# A small helical binder on a GTP-binding protein

The surface we are covering is a helical face of a GTP-binding protein from Pseudomonadota, possibly just one domain of it. Aromatic and aliphatic side chains form a greasy patch, with polar and charged groups around it. Our binder is an 87-residue minibinder.

The target sequence: MIEKHDLHHEFPEHYDRIHELKISNSHFAHLFEEYHSVNREILRIEEGVENTTDEYLEELKKKRLLLKDKLYGIITNT

The starting binder: SEEEEKKAAKENFIATAKELLELMKKYKDDPEKRKEYAEQLINALAQFLYVVFGIDPQYIKDLFKESPEEDLVEFVEFLLDALEKQQ

Computed backbone of the complex, before any changes:
């Protein structure tokens, strides 16, 4: 019916995108994506594009280190 | 098998990445060559992460094209250190 088409939107294009996005089921992929997101935020702050407190920036840097440690553990155990 | 493919991808990436990092060091004062080898390193990294960890190669390529080359080098050196510890 019409509502199911409105709810699902452009099936062919979304289907291909959904299939590609499913590659992120691994624990490593999720950690890597989180690491990248945190690292990009740190870079924006250090380049002056985004403003924040020194305390929040330090929390981001600590999170980045924790994520790197987790990634390292996964890599060394594969 | 999947395990054999992952092992082959790991060994190929280790060899390729080490060579490209050395070339980037050799041509540190030649921005055009350094950029060329960095792009090759990004492609090798994307292929490795796809085969072993299932990460979309285009995501990796876009990510590192927008980042300073130093971030690419640091991540690849980190990855090599971890991969070689298994040996």
């Amino acid at each position: 019916m019409i509502e199911k088409h409105d709810l699902h939107h452009e099936f062919p294009e979304h289907y291909d995108r959904i299939h590609e996005l499913k590659i992120s089921n691994s624990h490593f992929a999720h950690l890597f994506e989180e690491y990248h997101s945190v690292n990009r935020e740190i870079l924006r702050i250090e380049e002056g594009v985004e403003n924040t407190t020194d305390e929040y920036l330090e929390e981001l840097k600590k999170k980045r280190l924790l994520l790197k440690d987790k990634l390292y553990g996964i890599i060394t155990n594969t | 098998s999947e395990e054999e493919e992952k092992k082959a991808a790991k060994e190929n990436f280790i060899a390729t990445a080490k060579e490209l990092l050395e070339l980037m060091k050799k041509y540190k004062d030649d921005p055009e060559k350094r950029k060329e080898y960095a792009e090759q390193l990004i492609n090798a990294l994307a292929q490795f992460l796809y085969v072993v960890f299932g990460i979309d190669p285009q995501y990796i390529k876009d990510l590192f094209k927008e980042s300073p080359e130093e971030d690419l080098v640091e991540f690849v050196e980190f990855l090599l250190d971890a991969l070689e510890k298994q040996q």

Every structure here is a prediction, and every verdict on binding is computed from those structures, not measured.

At the start, the binder's second helix and following loop lie against target F28, its third helix covers target F32, and its fourth runs along target Y72 and I75. Each round mutates the parent sequence, meaning the best binder so far, and is compared with it.

## The hydrophobic patch and its rim

We begin with F53N, which ranks lower than the starting design. The binder's phenylalanine rests against target F28, I74, I75 and T78, while the asparagine variant cannot be placed reliably. A small polar amide is probably a poor partner for so nonpolar a site.

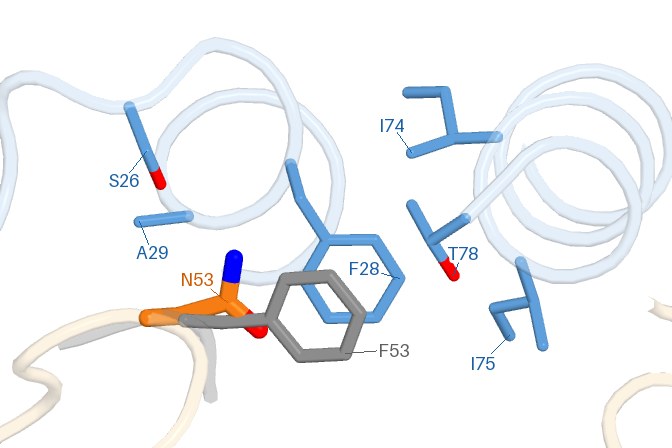
F53N on the earlier pose near target F28, I74 and I75, with the old side chain gray, the new one orange and target residues blue. Here and below, any dashes link polar atoms that lie close in one sampled model; the text goes by what most predictions agree on, which may be fewer bonds.

Round 2 pairs I60V with A82R, and predicted affinity is lower. In the parent, I60 touches target F32, and A82 sits against target Y72 and I75. Arginine may crowd a spot that accommodates alanine, but the variant's pose is uncertain and either mutation could be responsible.

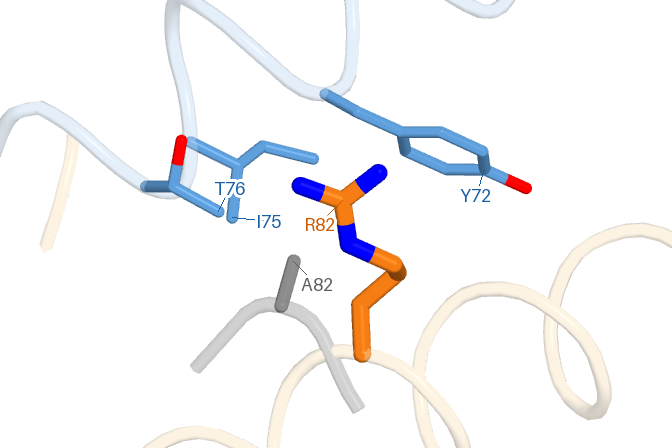
A82R beside target Y72, I75 and T76.

In round 3, D71E is predicted to improve binding. The aspartate only grazes target N39 and L43, whereas glutamate hydrogen-bonds to target H36 and lies against both H36 and R40. The charge is the same, so the extra methylene's reach is the likely advantage. E71 enters the parent sequence.

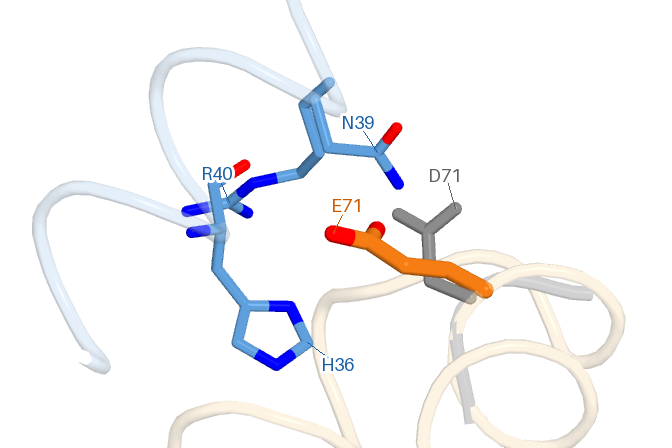
D71E on the new pose, with target H36, N39 and R40.

Round 4 tries F53V, and it ranks lower. Valine keeps the phenylalanine's contacts with target F28, I74 and I75 and adds N25, but the binder shifts. Its F48 and L49 reach target I75 as its A82 and L83 lose that residue, and its F78 leaves target L71. The cost may lie in this loosening of the fourth helix.

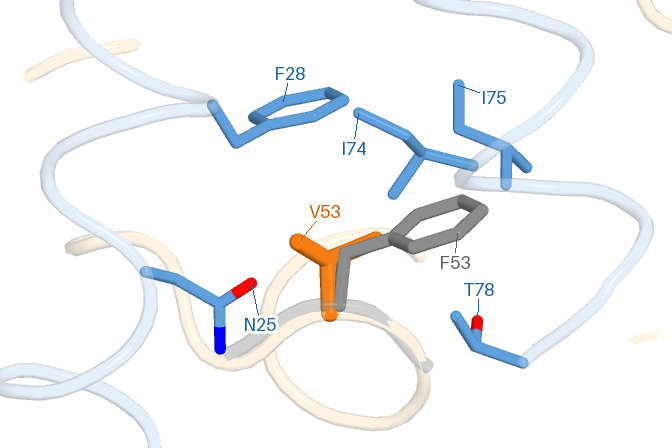
F53V on the new pose, among target N25, F28, I74 and I75.

With E2L and L79W in round 5, predicted affinity is far lower, and the binder has no dependable placement. The parent's E2 has no lasting contact with the target, while its L79 meets target I75. An oversized tryptophan is the natural suspect, though the mutations are not tested apart.

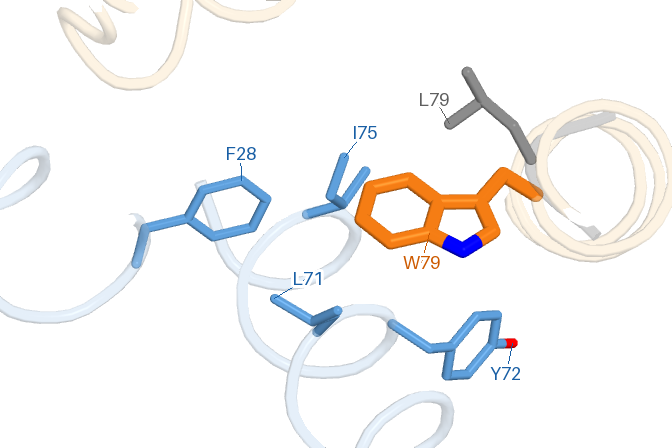
L79W with target F28, L71, Y72 and I75.

## Around target H36 and R40

Round 6 combines Y59F and E71D and is predicted to impair binding. The first removes a hydroxyl from a ring lying against target E33, and the second shortens the side chain that bonds to target H36. No convincing pose emerges, but the result agrees with the earlier preference for glutamate.

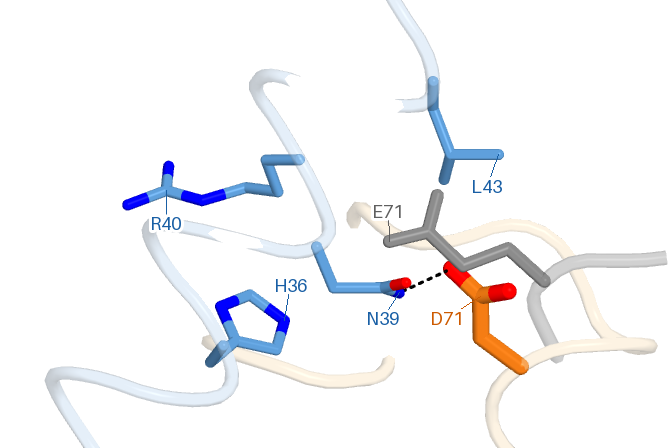
E71D near target H36, N39, R40 and L43.

S67A with E71R, in round 7, ranks far lower and leaves the docking unresolved. The parent's S67 just brushes target R40, while its E71 engages both H36 and R40. Putting a positive charge beside that target arginine plausibly causes repulsion, although losing the serine may contribute.

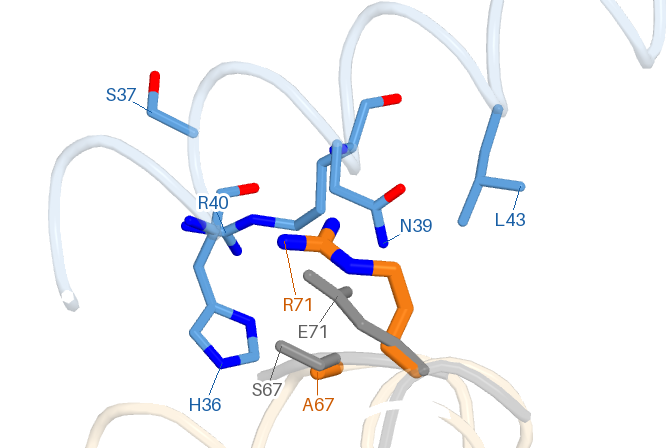
E71R and S67A on the earlier pose, by target H36, N39 and R40.

## The face between target F32 and Y72

Round 8 brings I55L and F78R, and predicted affinity is higher. Leucine retains the isoleucine's contacts with target F28 and A29 and adds F32. Arginine keeps target Y72 but gives up the phenylalanine's contacts with K68 and L71. The binder also moves: its F48 and L49 reach target I75, its Y59 bonds to target H36, and its A82 and L83 withdraw. Better coverage of F32 may help, but the credit cannot be divided. Both mutations carry forward.

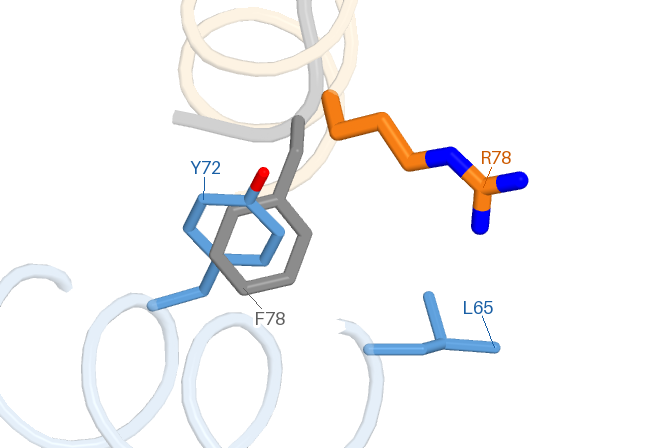
F78R on the new pose, with target L65 and Y72.

F75E, in round 9, is predicted to impair binding severely. The binder's F75 now nestles among target F32, Y35, K68 and Y72, with a backbone hydrogen bond to Y72. The glutamate variant finds no trustworthy pose, presumably because it removes a central ring and puts charge among aromatics.

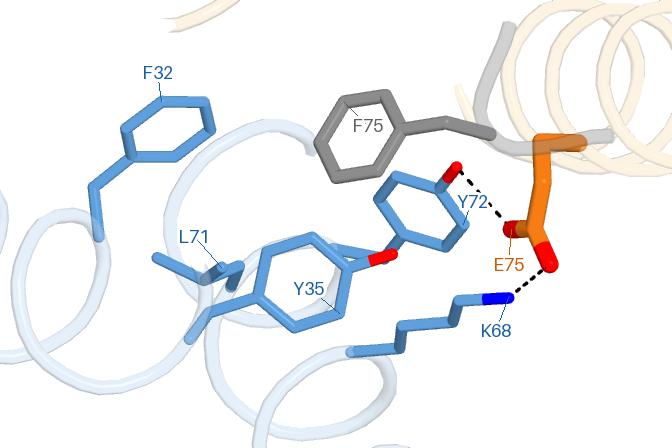
F75E amid target F32, Y35, K68, L71 and Y72.

Round 10, I60V with L63Y, ranks far lower. Both original side chains touch target F32, and the binder's L63 also meets target Y35 and H36. Shrinking one while enlarging the other may spoil the fit, but the predicted arrangement is too uncertain to show how.

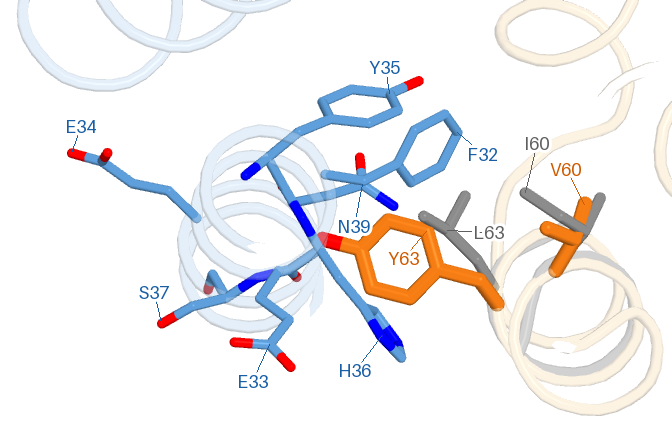
L63Y and I60V on the earlier pose, along target F32, Y35 and H36.

Round 11 returns to F53V, and this time it ranks higher. Valine holds target F28, I75 and T78, losing I74. Elsewhere, binder K6 gains target T78 as binder V52 loses it, and binder Y59 trades target H36 for A29. These contacts do not clearly explain the gain, but the parent has changed since round 4, and the smaller side chain may suit its shifted pose. V53 stays.

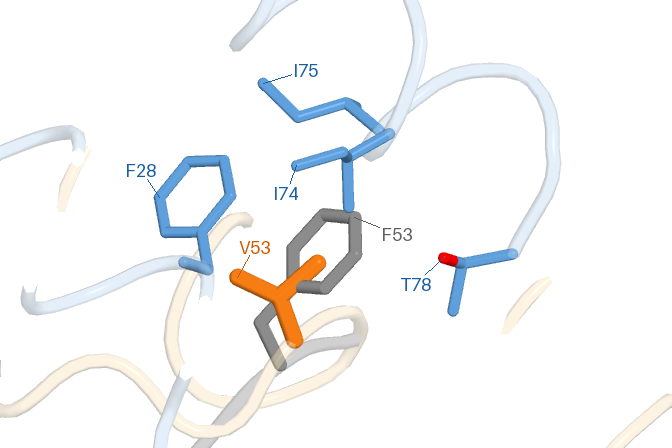
F53V on the new pose, beside target F28, I74, I75 and T78.

## Along target R64, K68 and Y72

For E71F in round 12, predicted affinity is far lower. In the current parent, E71 has different partners: it hydrogen-bonds to target Y35 and forms salt bridges with target R64 and K68. Phenylalanine can supply neither kind of bond, which probably explains why the variant lacks a well-defined pose.

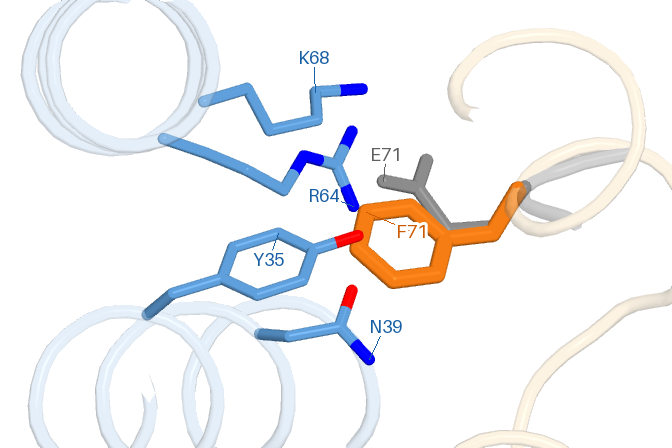
E71F on the earlier pose, near target Y35, R64 and K68.

Round 13 introduces F75L and L83V, and the pair ranks far lower, with no reliable docking. The parent's F75 lies against target Y35, K68 and Y72, while its L83 only skims target I75 and T76. Loss of the ring seems the likelier cause, suggesting that hydrophobicity alone may not suffice at 75, though L83V could share the blame.

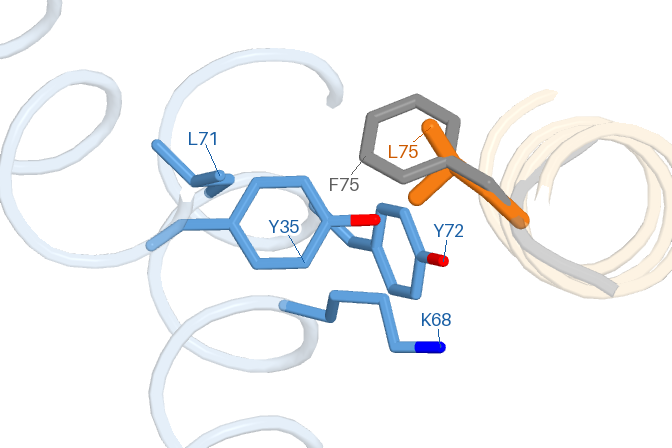
F75L on the earlier pose, with target Y35, K68, L71 and Y72.

Together, E71Y and R78Y in round 14 are predicted to impair binding greatly. Binder Y71 bonds to the backbone of target N39 and touches L43, abandoning the glutamate's links to Y35, R64 and K68. Binder Y78 meets target K68 and Y72, but the arginine's contact with L65 and salt bridge to D69 are gone. The new ring contacts apparently cannot replace the charge pairs.

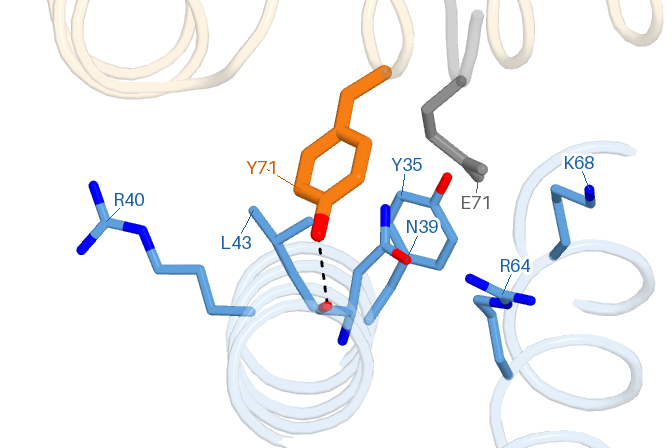
E71Y among target Y35, N39, L43, R64 and K68.

Round 15 makes R78F alone, and it ranks far lower. The ring again meets target K68 and Y72, at the expense of L65 and the D69 salt bridge. The binder gains backbone hydrogen bonds to target N25 and T78, but its L55 and Y59 lose target F32. So arginine itself matters in this parent, perhaps by helping to set the whole binder's position.

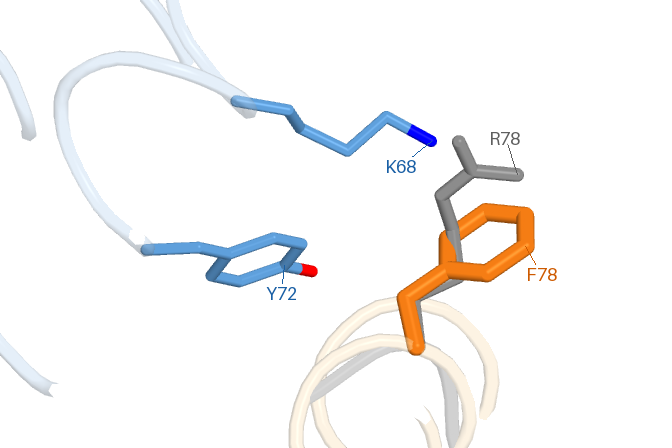
R78F on the new pose, against target K68 and Y72.

## The binder's third helix and its neighbors

In round 16, E66D and L83K leave predicted affinity far lower. The parent's E66 hydrogen-bonds to target H36 and pairs with R40, while aspartate holds no steady contact, probably for lack of reach. Lysine, replacing a marginal leucine, bonds to the backbone of target T76 and T78, but binder E71 loses its salt bridge to target R64. The lost charge pairs may outweigh the new bonds.

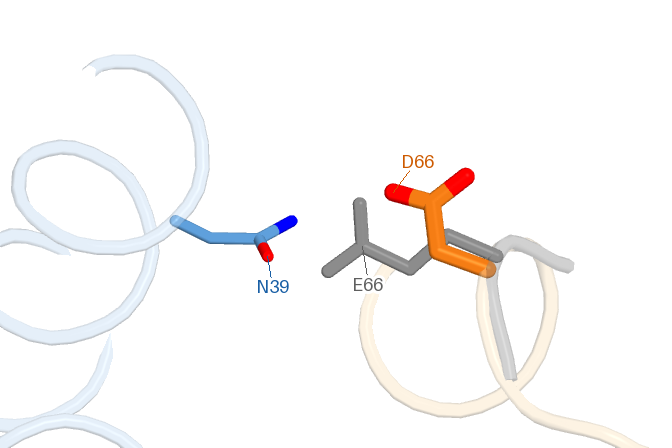
E66D on the new pose, with target N39.

L63Y by itself, in round 17, ranks lower. Tyrosine keeps the leucine's contacts with target F32, Y35 and H36 and adds hydrogen bonds involving N39 and R40. Yet binder L55 loses target F32, and binder E66 loses its bond to target H36. The larger ring seems to gain its contacts at its neighbors' expense.

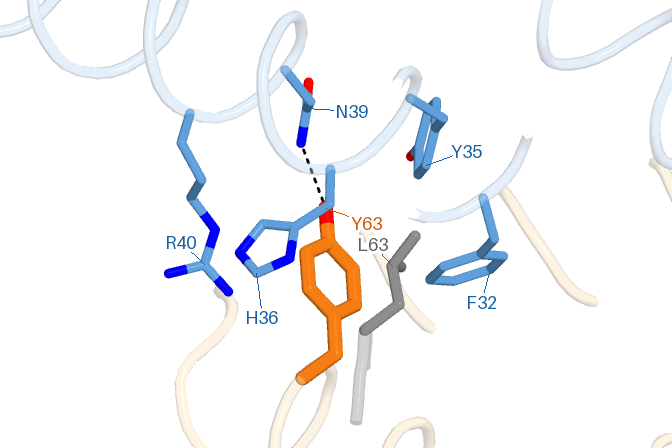
L63Y with target F32, Y35, H36, N39 and R40.

Round 18, V53N with E74M, is predicted to impair binding sharply, and the pose becomes uncertain. Asparagine replaces a nonpolar contact with target F28, I75 and T78, while methionine removes the charge that pairs with target K68. Either could hurt, and the first echoes round 1.

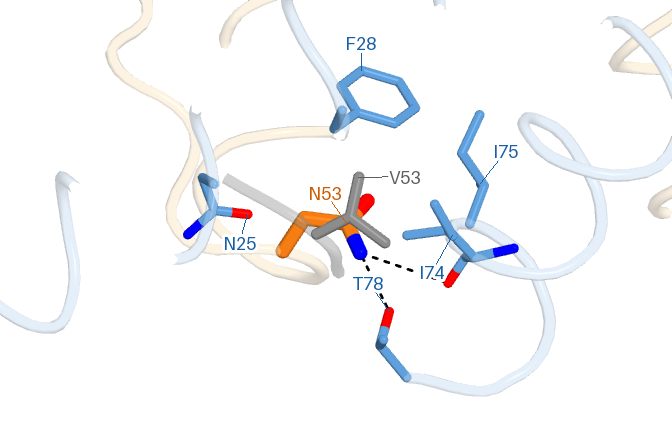
V53N near target F28, I74, I75 and T78.

Round 19 joins I60V to L63I, and predicted affinity is higher. Valine still touches target F32, and isoleucine keeps F32 and H36 while releasing Y35. Binder F64 now reaches target F32 and Y35, and binder E71 also settles against Y35, although V53 and Y59 give up some contacts. The compact pair may make room for F64. Since I60V also appears in lower-ranking pairs, its value may depend on its partner. Both mutations are kept.

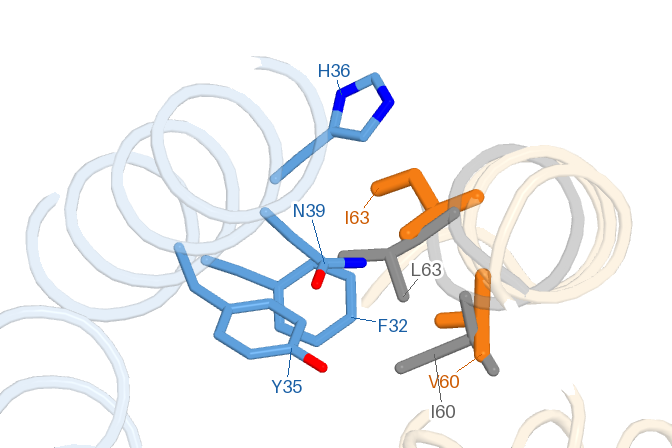
L63I and I60V beside target F32, Y35, H36 and N39.

## What this surface asks of a binder

The best design carries F53V, I55L, I60V, L63I, D71E and F78R. It ranks far higher than the start, and its interface is predicted with confidence.

The final binder: SEEEEKKAAKENFIATAKELLELMKKYKDDPEKRKEYAEQLINALAQFLYVVVGLDPQYVKDIFKESPEEELVEFVERLLDALEKQQ

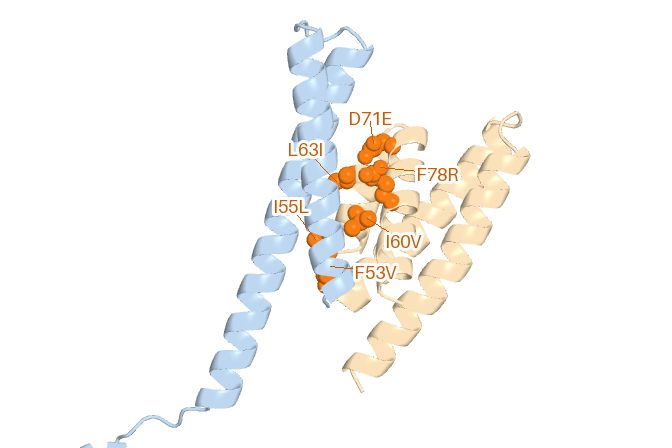
The final complex, with the target pale blue, the binder pale orange and side chains that differ from the start as orange spheres.

The predictions favor a nonpolar center of modest-sized side chains. Binder V53 and L55 cover target F28, while L55, V60, I63 and F64 gather around target F32, and F48, L49 and L79 meet target I75. Binder position 75 appears to need its phenylalanine, set among target F32, Y35 and Y72.

Around that center, they favor long, charged side chains. Binder E71 reaches target Y35, R64 and K68, with E66 serving target H36 and R40 and E74 also pairing with K68. Binder position 78 prefers arginine to an aromatic ring in the later pose, lying against target L65 and Y72, although its salt bridge to D69 is absent from the final model.

The predictions argue against asparagine at binder position 53, charge at 75, tyrosine at 63, and shortening or neutralizing the glutamate at 71. More tentatively, since these come only from paired mutations, they discourage added bulk at 79 and 82 and changes to the glutamates at 66 and 74. Finally, they favor judging each side chain in its current setting, because a valine at 53 that ranks lower in one parent ranks higher in another.